# A nanobody against an Imm33 domain-containing immunity protein

Target sequence: MENNPYKDIQIETCNKFHAPYLDCGWNLKLGISMNVKTGLMPINGLRTQPENGTNGWYIWAGEEMSQDEDFFVPLHTNHIPNWCEIVIPYLGLGVGWTFLVTPNYENVWDNEALRDKE

Starting nanobody (VHH) sequence: QVQLVETGGGLVQAGGSLRLSCVASGGSFVILGVGWFRQAPGKERDFVAGIKYLTKTTYYQDSVKGRFTISRDNAKNTVYLQMNSLKPEDTAVYYCKAVPIVYSGEIEVVKVWGRGTLVTVSS

The two are predicted to dock like this:
Amino acid sequence: MENNPYKDIQIETCNKFHAPYLDCGWNLKLGISMNVKTGLMPINGLRTQPENGTNGWYIWAGEEMSQDEDFFVPLHTNHIPNWCEIVIPYLGLGVGWTFLVTPNYENVWDNEALRDKE
Amino acid sequence: QVQLVETGGGLVQAGGSLRLSCVASGGSFVILGVGWFRQAPGKERDFVAGIKYLTKTTYYQDSVKGRFTISRDNAKNTVYLQMNSLKPEDTAVYYCKAVPIVYSGEIEVVKVWGRGTLVTVSS
């Protein structure tokens, strides 16, 4: 089992934003859009409640989401450095937390609606 | 605003089948999870079946396992509930519930309920 090599920066990011730390599960899957590979910005992420084999993250680029096919595909978290390195510091944010980032901008906030399990 | 509309309810004899549909519409969104719930008169809404977006994992209330099947067609933003071997105890208003991610100037996550469709199973 690979250890998470980015745990320290993820904890640091949580401290910066006063967010709870939740390990990203380096060998778990997350949802990610292929459009993160296109150079489109910003890169967005939000963390839902983890389910079997996943860490709860959904990550995509830009300001639109497609309804035509599976917009999010599963990806093992340990592949993120090859797909979308910019998000790595944020992957330790707790359930409900959301980010919108570019190389020159970051916005991180808590979205309480993601924790209500009605 | 994302809206959900259920169809396919009606009156059916015990042992019969119905297929419910839940169609989502309204802007730029992705539905992360969706479920069917039902409410018999005087009772609370009970979970029936659910399906997750990413893993495609399905969940069923024990009383409907083997009789009901949930599926989704992402291209149509539609979720189906195939109900077989219906029993009078299945009589209820059936609702779909979704949790879309919506992006219209900012990222929003909302919980949306449909208006429901009545299923009546006669003995």

The target is an Imm33 domain-containing immunity protein from Pseudomonadota, possibly just one domain of it. The site combines strands bearing the hydrophobic target residues L46, Y58, W60 and W109 with loops that supply M65, F72 and acidic residues such as E51, E63 and D116. All three of the binder's CDR loops reach this surface.

All structures and binding effects here come from computation, not measurement. Numbering runs sequentially along each chain rather than following an antibody scheme. Each candidate mutates the binder that is the running best, initially the starting design.

## CDR1 and CDR3 around the target's acidic loop

The first candidate carries F29->R in CDR1, where the phenylalanine rests against target Q67. The modelled interface deteriorates sharply. No reliable pose emerges, so the cause is uncertain, but the ring may support CDR1 in a way a flexible, charged arginine cannot.

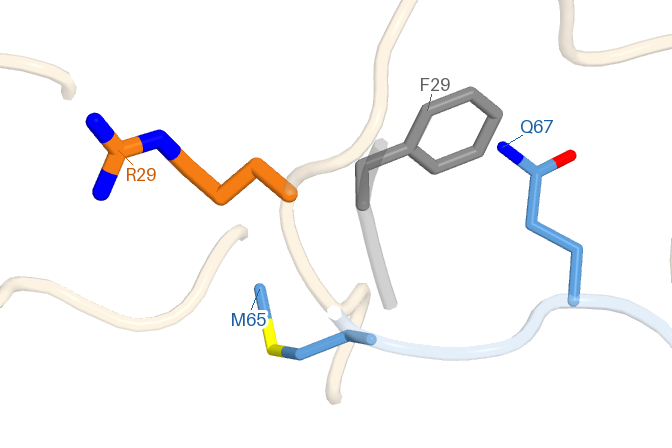
F29->R laid onto the earlier pose near target M65 and Q67, with the old side chain gray, the new one orange and target residues blue. Here and below, any dashes link polar atoms that lie close in one sampled model; the text goes by what most predictions agree on, which may be fewer bonds.

L32->R and Y103->F come together. In CDR1, L32 lies against target Y58 and F72, while Y103 in CDR3 meets target G62 and E63. The pair comes out far behind in the prediction, and the binder cannot be placed with confidence. Burying a charge beside two aromatic rings is a plausible cause, though neither mutation is isolated.

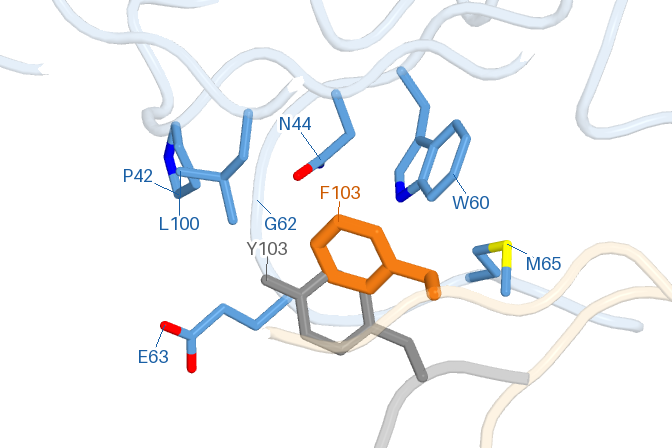
Y103->F laid onto the earlier pose near target W60, G62 and E63.

V110->T changes a CDR3 residue with no steady target contact. The modelled interface improves, and this becomes the running best. Threonine makes no steady contact either, and binder N77 loses its contact with target Q67, so the contacts do not explain the gain.

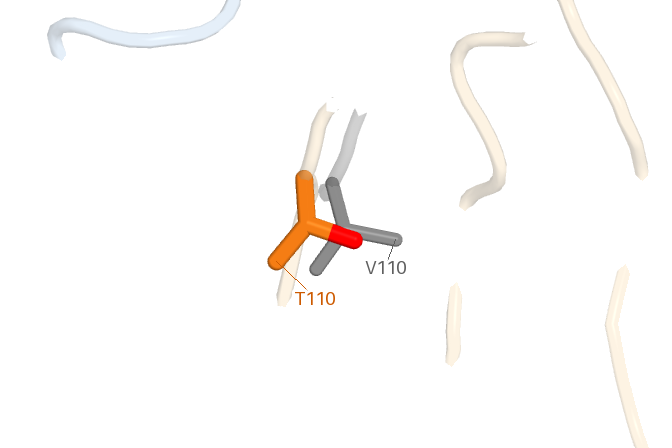
V110->T, with no target residue close enough to draw.

The next candidate combines Y53->F and Y103->M. In CDR2, Y53 leans on target F72 and hydrogen-bonds to the backbone of target F71 and F72; binder Y103 now touches target W60 and E63. The candidate comes out ahead in the prediction, and both mutations join T110 in the running best.

Binder F53 loses those hydrogen bonds and only grazes target Q67, but binder M103 lies along target W60, E63, E64 and M65. Among other shifts, binder L32 gains contact with target F72, while binder I101 leaves target W60. Flexible methionine may follow the loop better than a rigid ring, although the credit cannot be divided between the mutations.

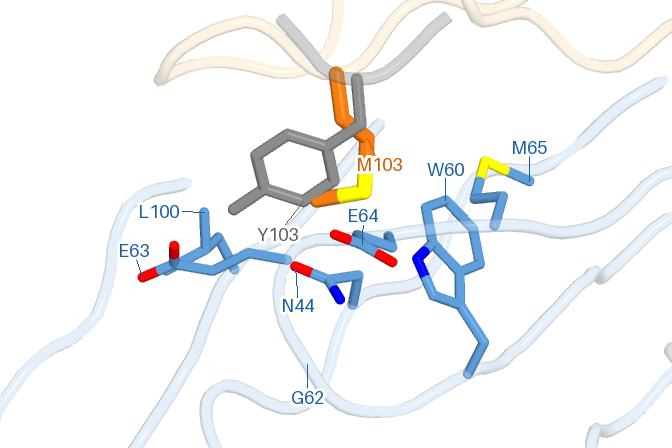
Y103->M beside target W60, E63, E64 and M65.

## CDR2 and its neighbouring loops

I31->T is paired with L54->R. The backbone of I31 in CDR1 hydrogen-bonds to target Q67, and L54 in CDR2 nestles among target G31, Y58, F72, V73 and P74. The modelled interface deteriorates severely, leaving no dependable pose. That largely nonpolar patch probably suits leucine better than arginine, but the threonine may contribute too.

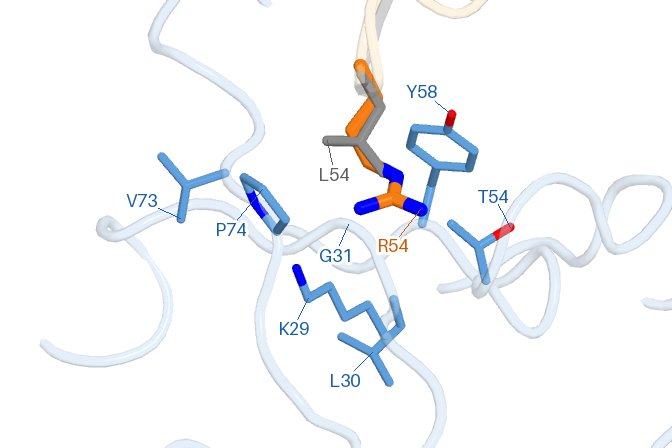
L54->R laid onto the earlier pose among target G31, Y58, V73 and P74.

T57->S and E106->R alter a CDR2 threonine that touches and hydrogen-bonds to target N52, and a CDR3 glutamate that brushes target N107. The prediction is essentially unchanged, so the running best stays. The serine only skims target E51, and the arginine finds no steady partner, suggesting that neither original contact is essential.

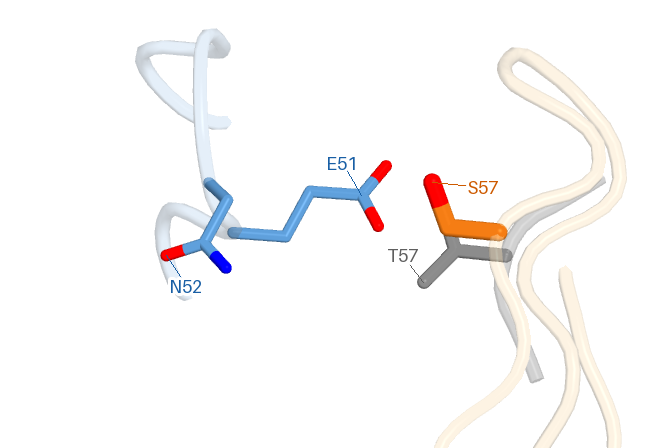
T57->S near target E51 and N52.

T57->S returns alongside V30->A. The threonine bonds to target N52, and the CDR1 valine lies along target M65, S66 and Q67. This candidate comes out about level and is not kept. Serine retains the hydrogen bond, while alanine reaches only target M65. A new hydrogen bond from binder S28 to the backbone of target M65 may help offset the lost packing.

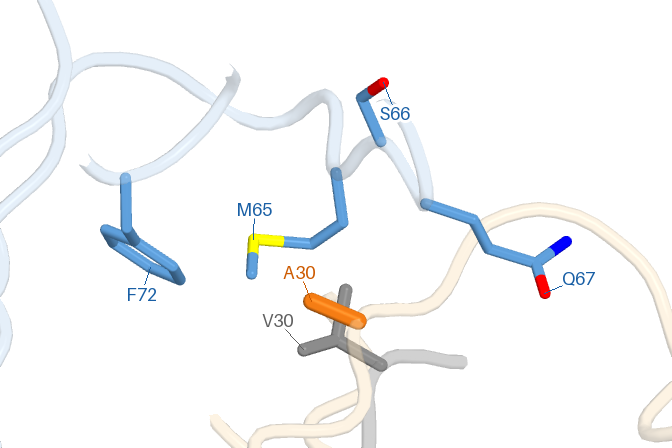
V30->A beside target M65, S66, Q67 and F72.

F53->T and V99->A shrink two side chains: F53 lightly touches target Q67, and V99 in CDR3 sits against target A113. Together they come out behind in the prediction. Neither replacement holds a steady contact, and binder K97 loses its salt bridge to target D116. Reduced bulk may loosen either loop, but the two effects cannot be separated.

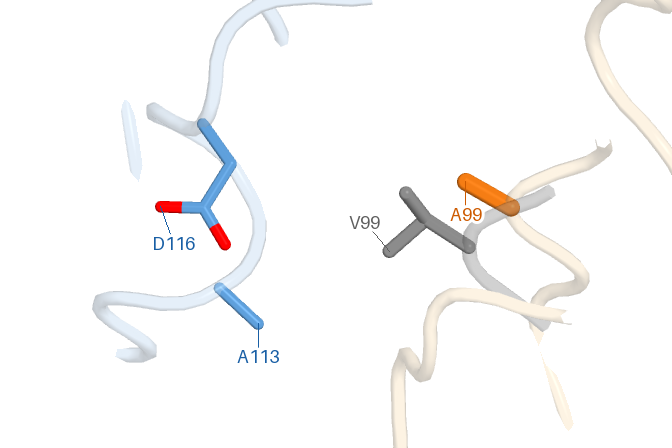
V99->A near target A113 and D116.

## Around target W60, M65 and N52

V30->T and M103->L act on the same target loop, where the valine covers M65, S66 and Q67, and the methionine covers E63, E64, M65 and nearby W60. A large deterioration of the modelled interface follows. Threonine has no steady contact, and leucine keeps only target W60. Added polarity at one position and branching at the other could each disturb the fit.

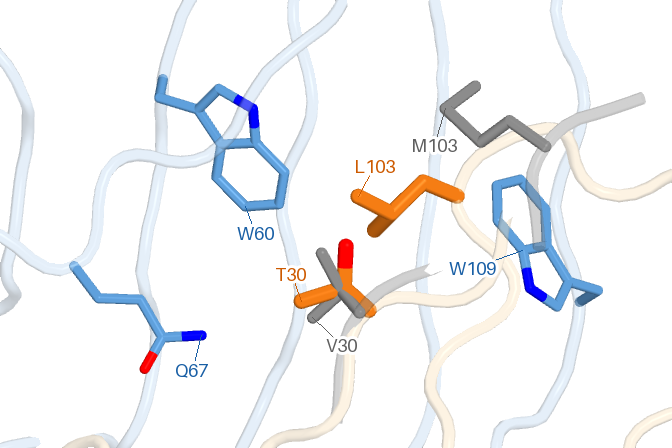
M103->L and V30->T near target W60, Q67 and W109, with the old binder laid onto the new pose.

Another candidate joins V30->A to I101->L. The valine contacts target M65, S66 and Q67, and the CDR3 isoleucine rests on target L46 and M65. It comes out far behind in the prediction.

Alanine only grazes the target, while leucine keeps the isoleucine's partners and adds target W60 and F72. However, binder K97 loses its salt bridge to target D116, and binder V99 leaves target A113. Since V30->A is tolerated in another pairing, leucine's shape may be displacing CDR3, though it is not tested alone.

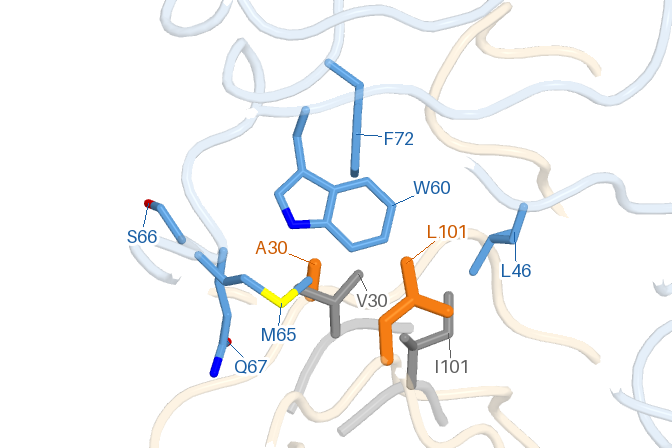
I101->L and V30->A among target L46, W60, M65 and F72.

T57->S alone removes a methyl group from the residue that touches and bonds to target N52. The modelled interface holds steady, and the running best keeps threonine. Serine preserves the hydrogen bond without the packing, so the methyl appears to add little.

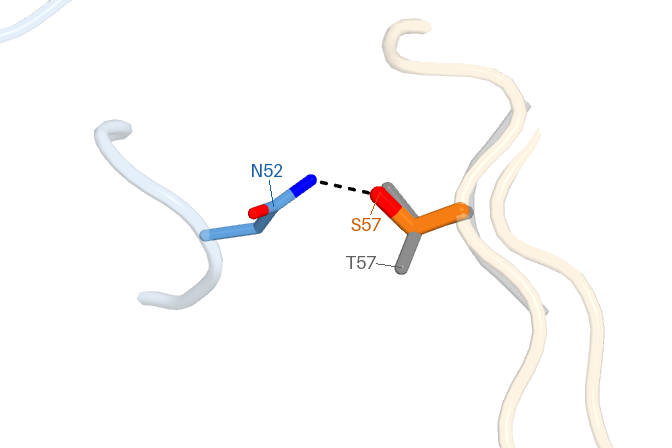
T57->S beside target N52.

M103->F and E106->R replace the methionine spanning target W60 and E63 to M65, and the glutamate at the edge of target N107. The modelled interface deteriorates. Phenylalanine touches target E63 and L100, and arginine has no steady contact. With E106->R tolerated in an earlier pair, the ring's poorer coverage of the loop is the likelier explanation.

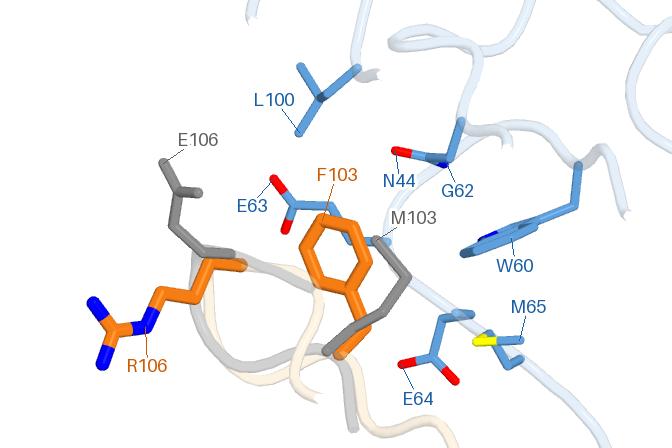
M103->F and E106->R, with target W60, E63, M65 and L100.

M103->E puts a carboxylate in place of that same methionine, against target W60 and E63 to M65. In the prediction it comes out behind. Glutamate hydrogen-bonds to target W60 and still touches W60 and E63, but loses E64 and M65. Repulsion from the acidic loop and reduced packing probably outweigh the new bond.

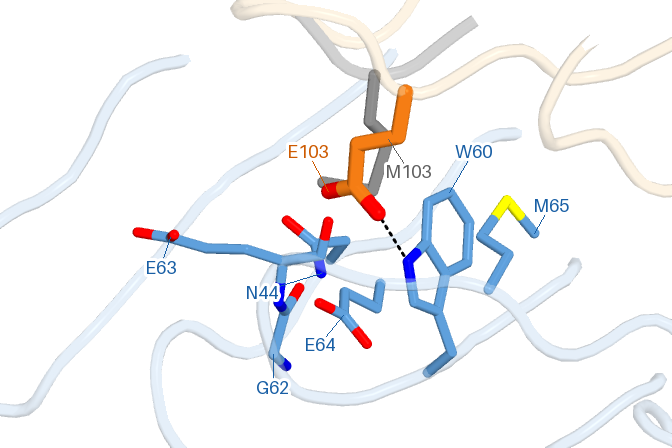
M103->E beside target W60, E63, E64 and M65.

## The CDR3 rim and the surface around target L46 and Y58

E106->D shortens the side chain that brushes target N107. The prediction hardly moves, and the mutation is not carried forward. Aspartate makes only glancing contact with target N107 and W109, consistent with a peripheral position.

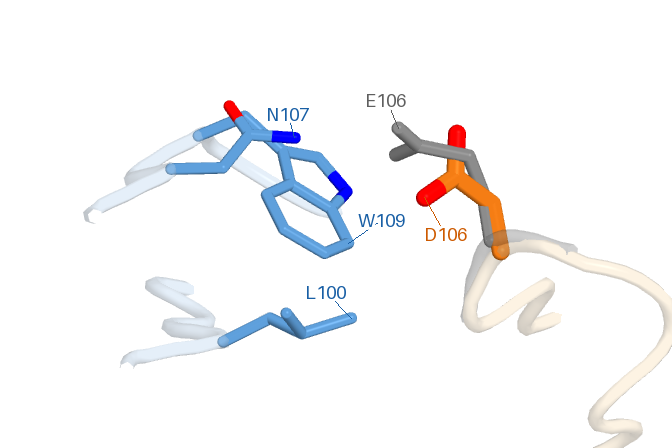
E106->D near target L100, N107 and W109.

L32->F enlarges the CDR1 residue seated against target Y58 and F72. Here the modelled interface deteriorates greatly. Phenylalanine loses both aromatic partners and meets target T48 instead. Hydrophobicity alone seems insufficient, as the ring may not fit the space leucine fills.

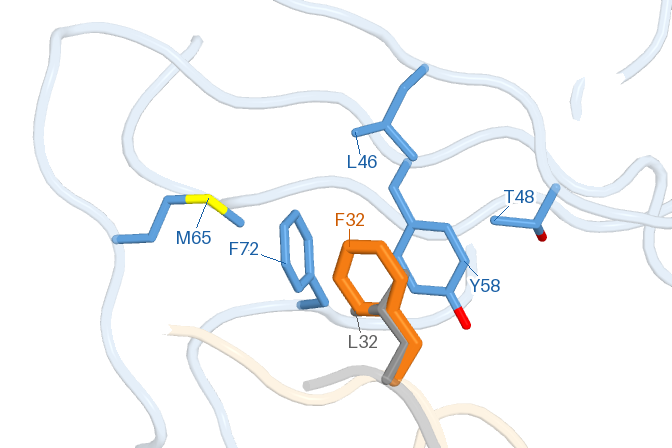
L32->F among target L46, T48, Y58 and F72.

S104->R adds a positive charge at a CDR3 position with no steady target contact. The candidate comes out roughly even, leaving the running best in place. Although a few contacts shift elsewhere, arginine gains no stable partner and probably faces solvent.

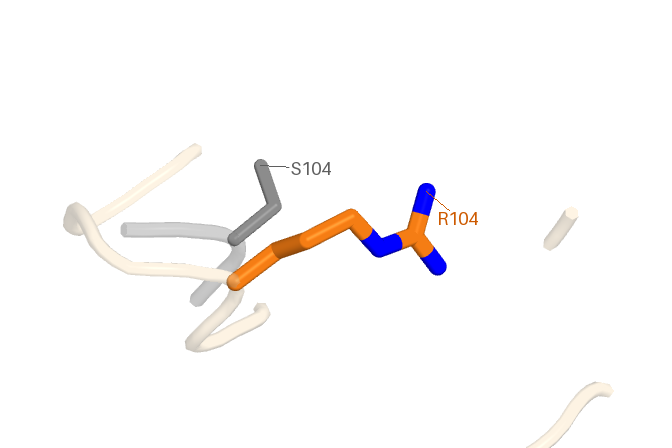
S104->R, with no target residue near enough to show.

L32->I comes with K52->S. The leucine contacts target Y58 and F72, and the CDR2 lysine lies against target E51 and E118. The prediction puts this pair far behind. Isoleucine touches target L114 instead of the aromatic rings, and serine has no steady contact, suggesting a shifted pose. Altered branching, the loss of a positive charge between acidic residues, or both could be responsible.

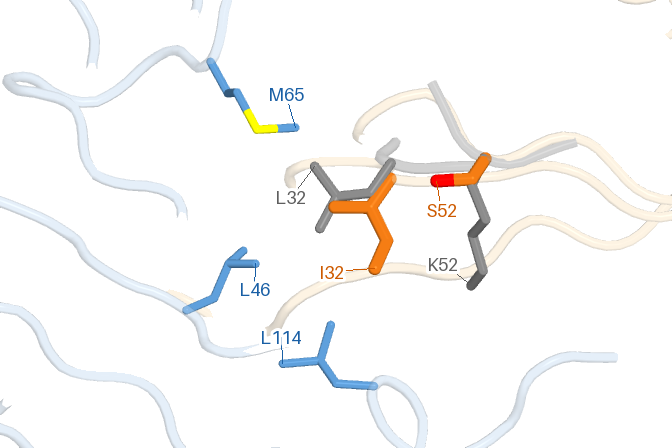
L32->I and K52->S near target L46, M65 and L114, with the old binder laid onto the new pose.

I101->N places a polar amide where isoleucine meets target L46 and M65. The modelled interface deteriorates steeply, and no trustworthy pose is found. These nonpolar side chains probably offer asparagine little in exchange for its hydrogen bonds to water.

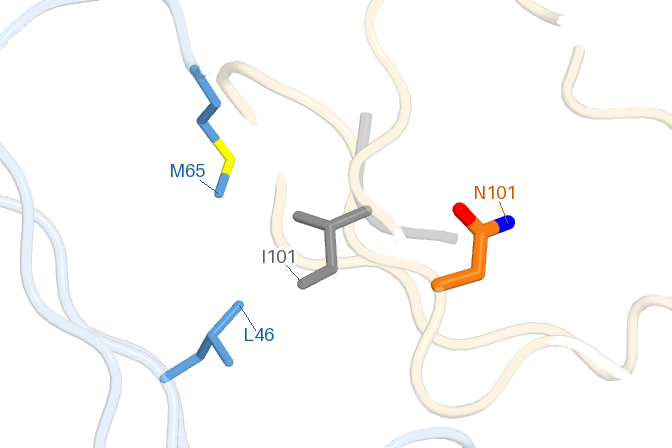
I101->N laid onto the earlier pose beside target L46 and M65.

## The whole interface

The best design overall carries Y53->F, Y103->M and V110->T. It comes out far ahead of the start in the prediction, with moderate confidence in its modelled interface.

Its sequence: QVQLVETGGGLVQAGGSLRLSCVASGGSFVILGVGWFRQAPGKERDFVAGIKFLTKTTYYQDSVKGRFTISRDNAKNTVYLQMNSLKPEDTAVYYCKAVPIVMSGEIEVTKVWGRGTLVTVSS

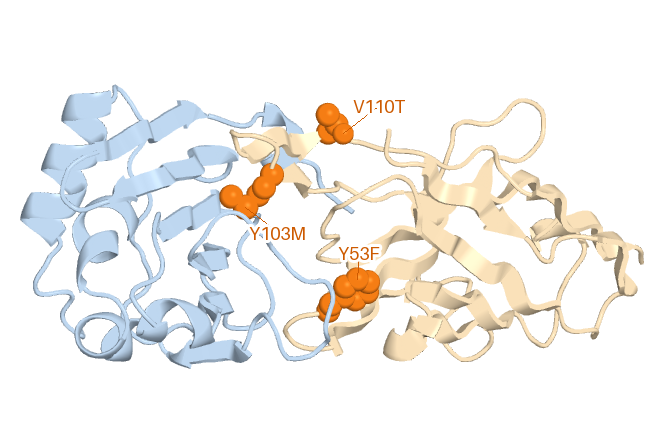
The whole complex, with the target pale blue, the binder pale orange and side chains that differ from the start as orange spheres.

The predictions favor closely fitting nonpolar side chains at the centre: binder L32 against target Y58 and F72, binder L54 in the adjoining patch, and binder I101 against target L46 and M65. At binder position 103, methionine fares best among the residues tried, following target W60 and the acidic loop. Binder I107 and V109 extend the packing to target W109 and L114, though neither is varied.

Around this centre, the favored model sets binder K52 against target E51 and E118, and binder K97 and K111 in salt bridges with target D116. Binder positions 57, 104 and 106 tolerate the substitutions tried, but added positive charge without a partner brings no predicted gain.

The predictions argue against polar or charged residues in the central positions, and against assuming that similar hydrophobic residues are interchangeable: every candidate that alters binder L32 or I101 falls far behind.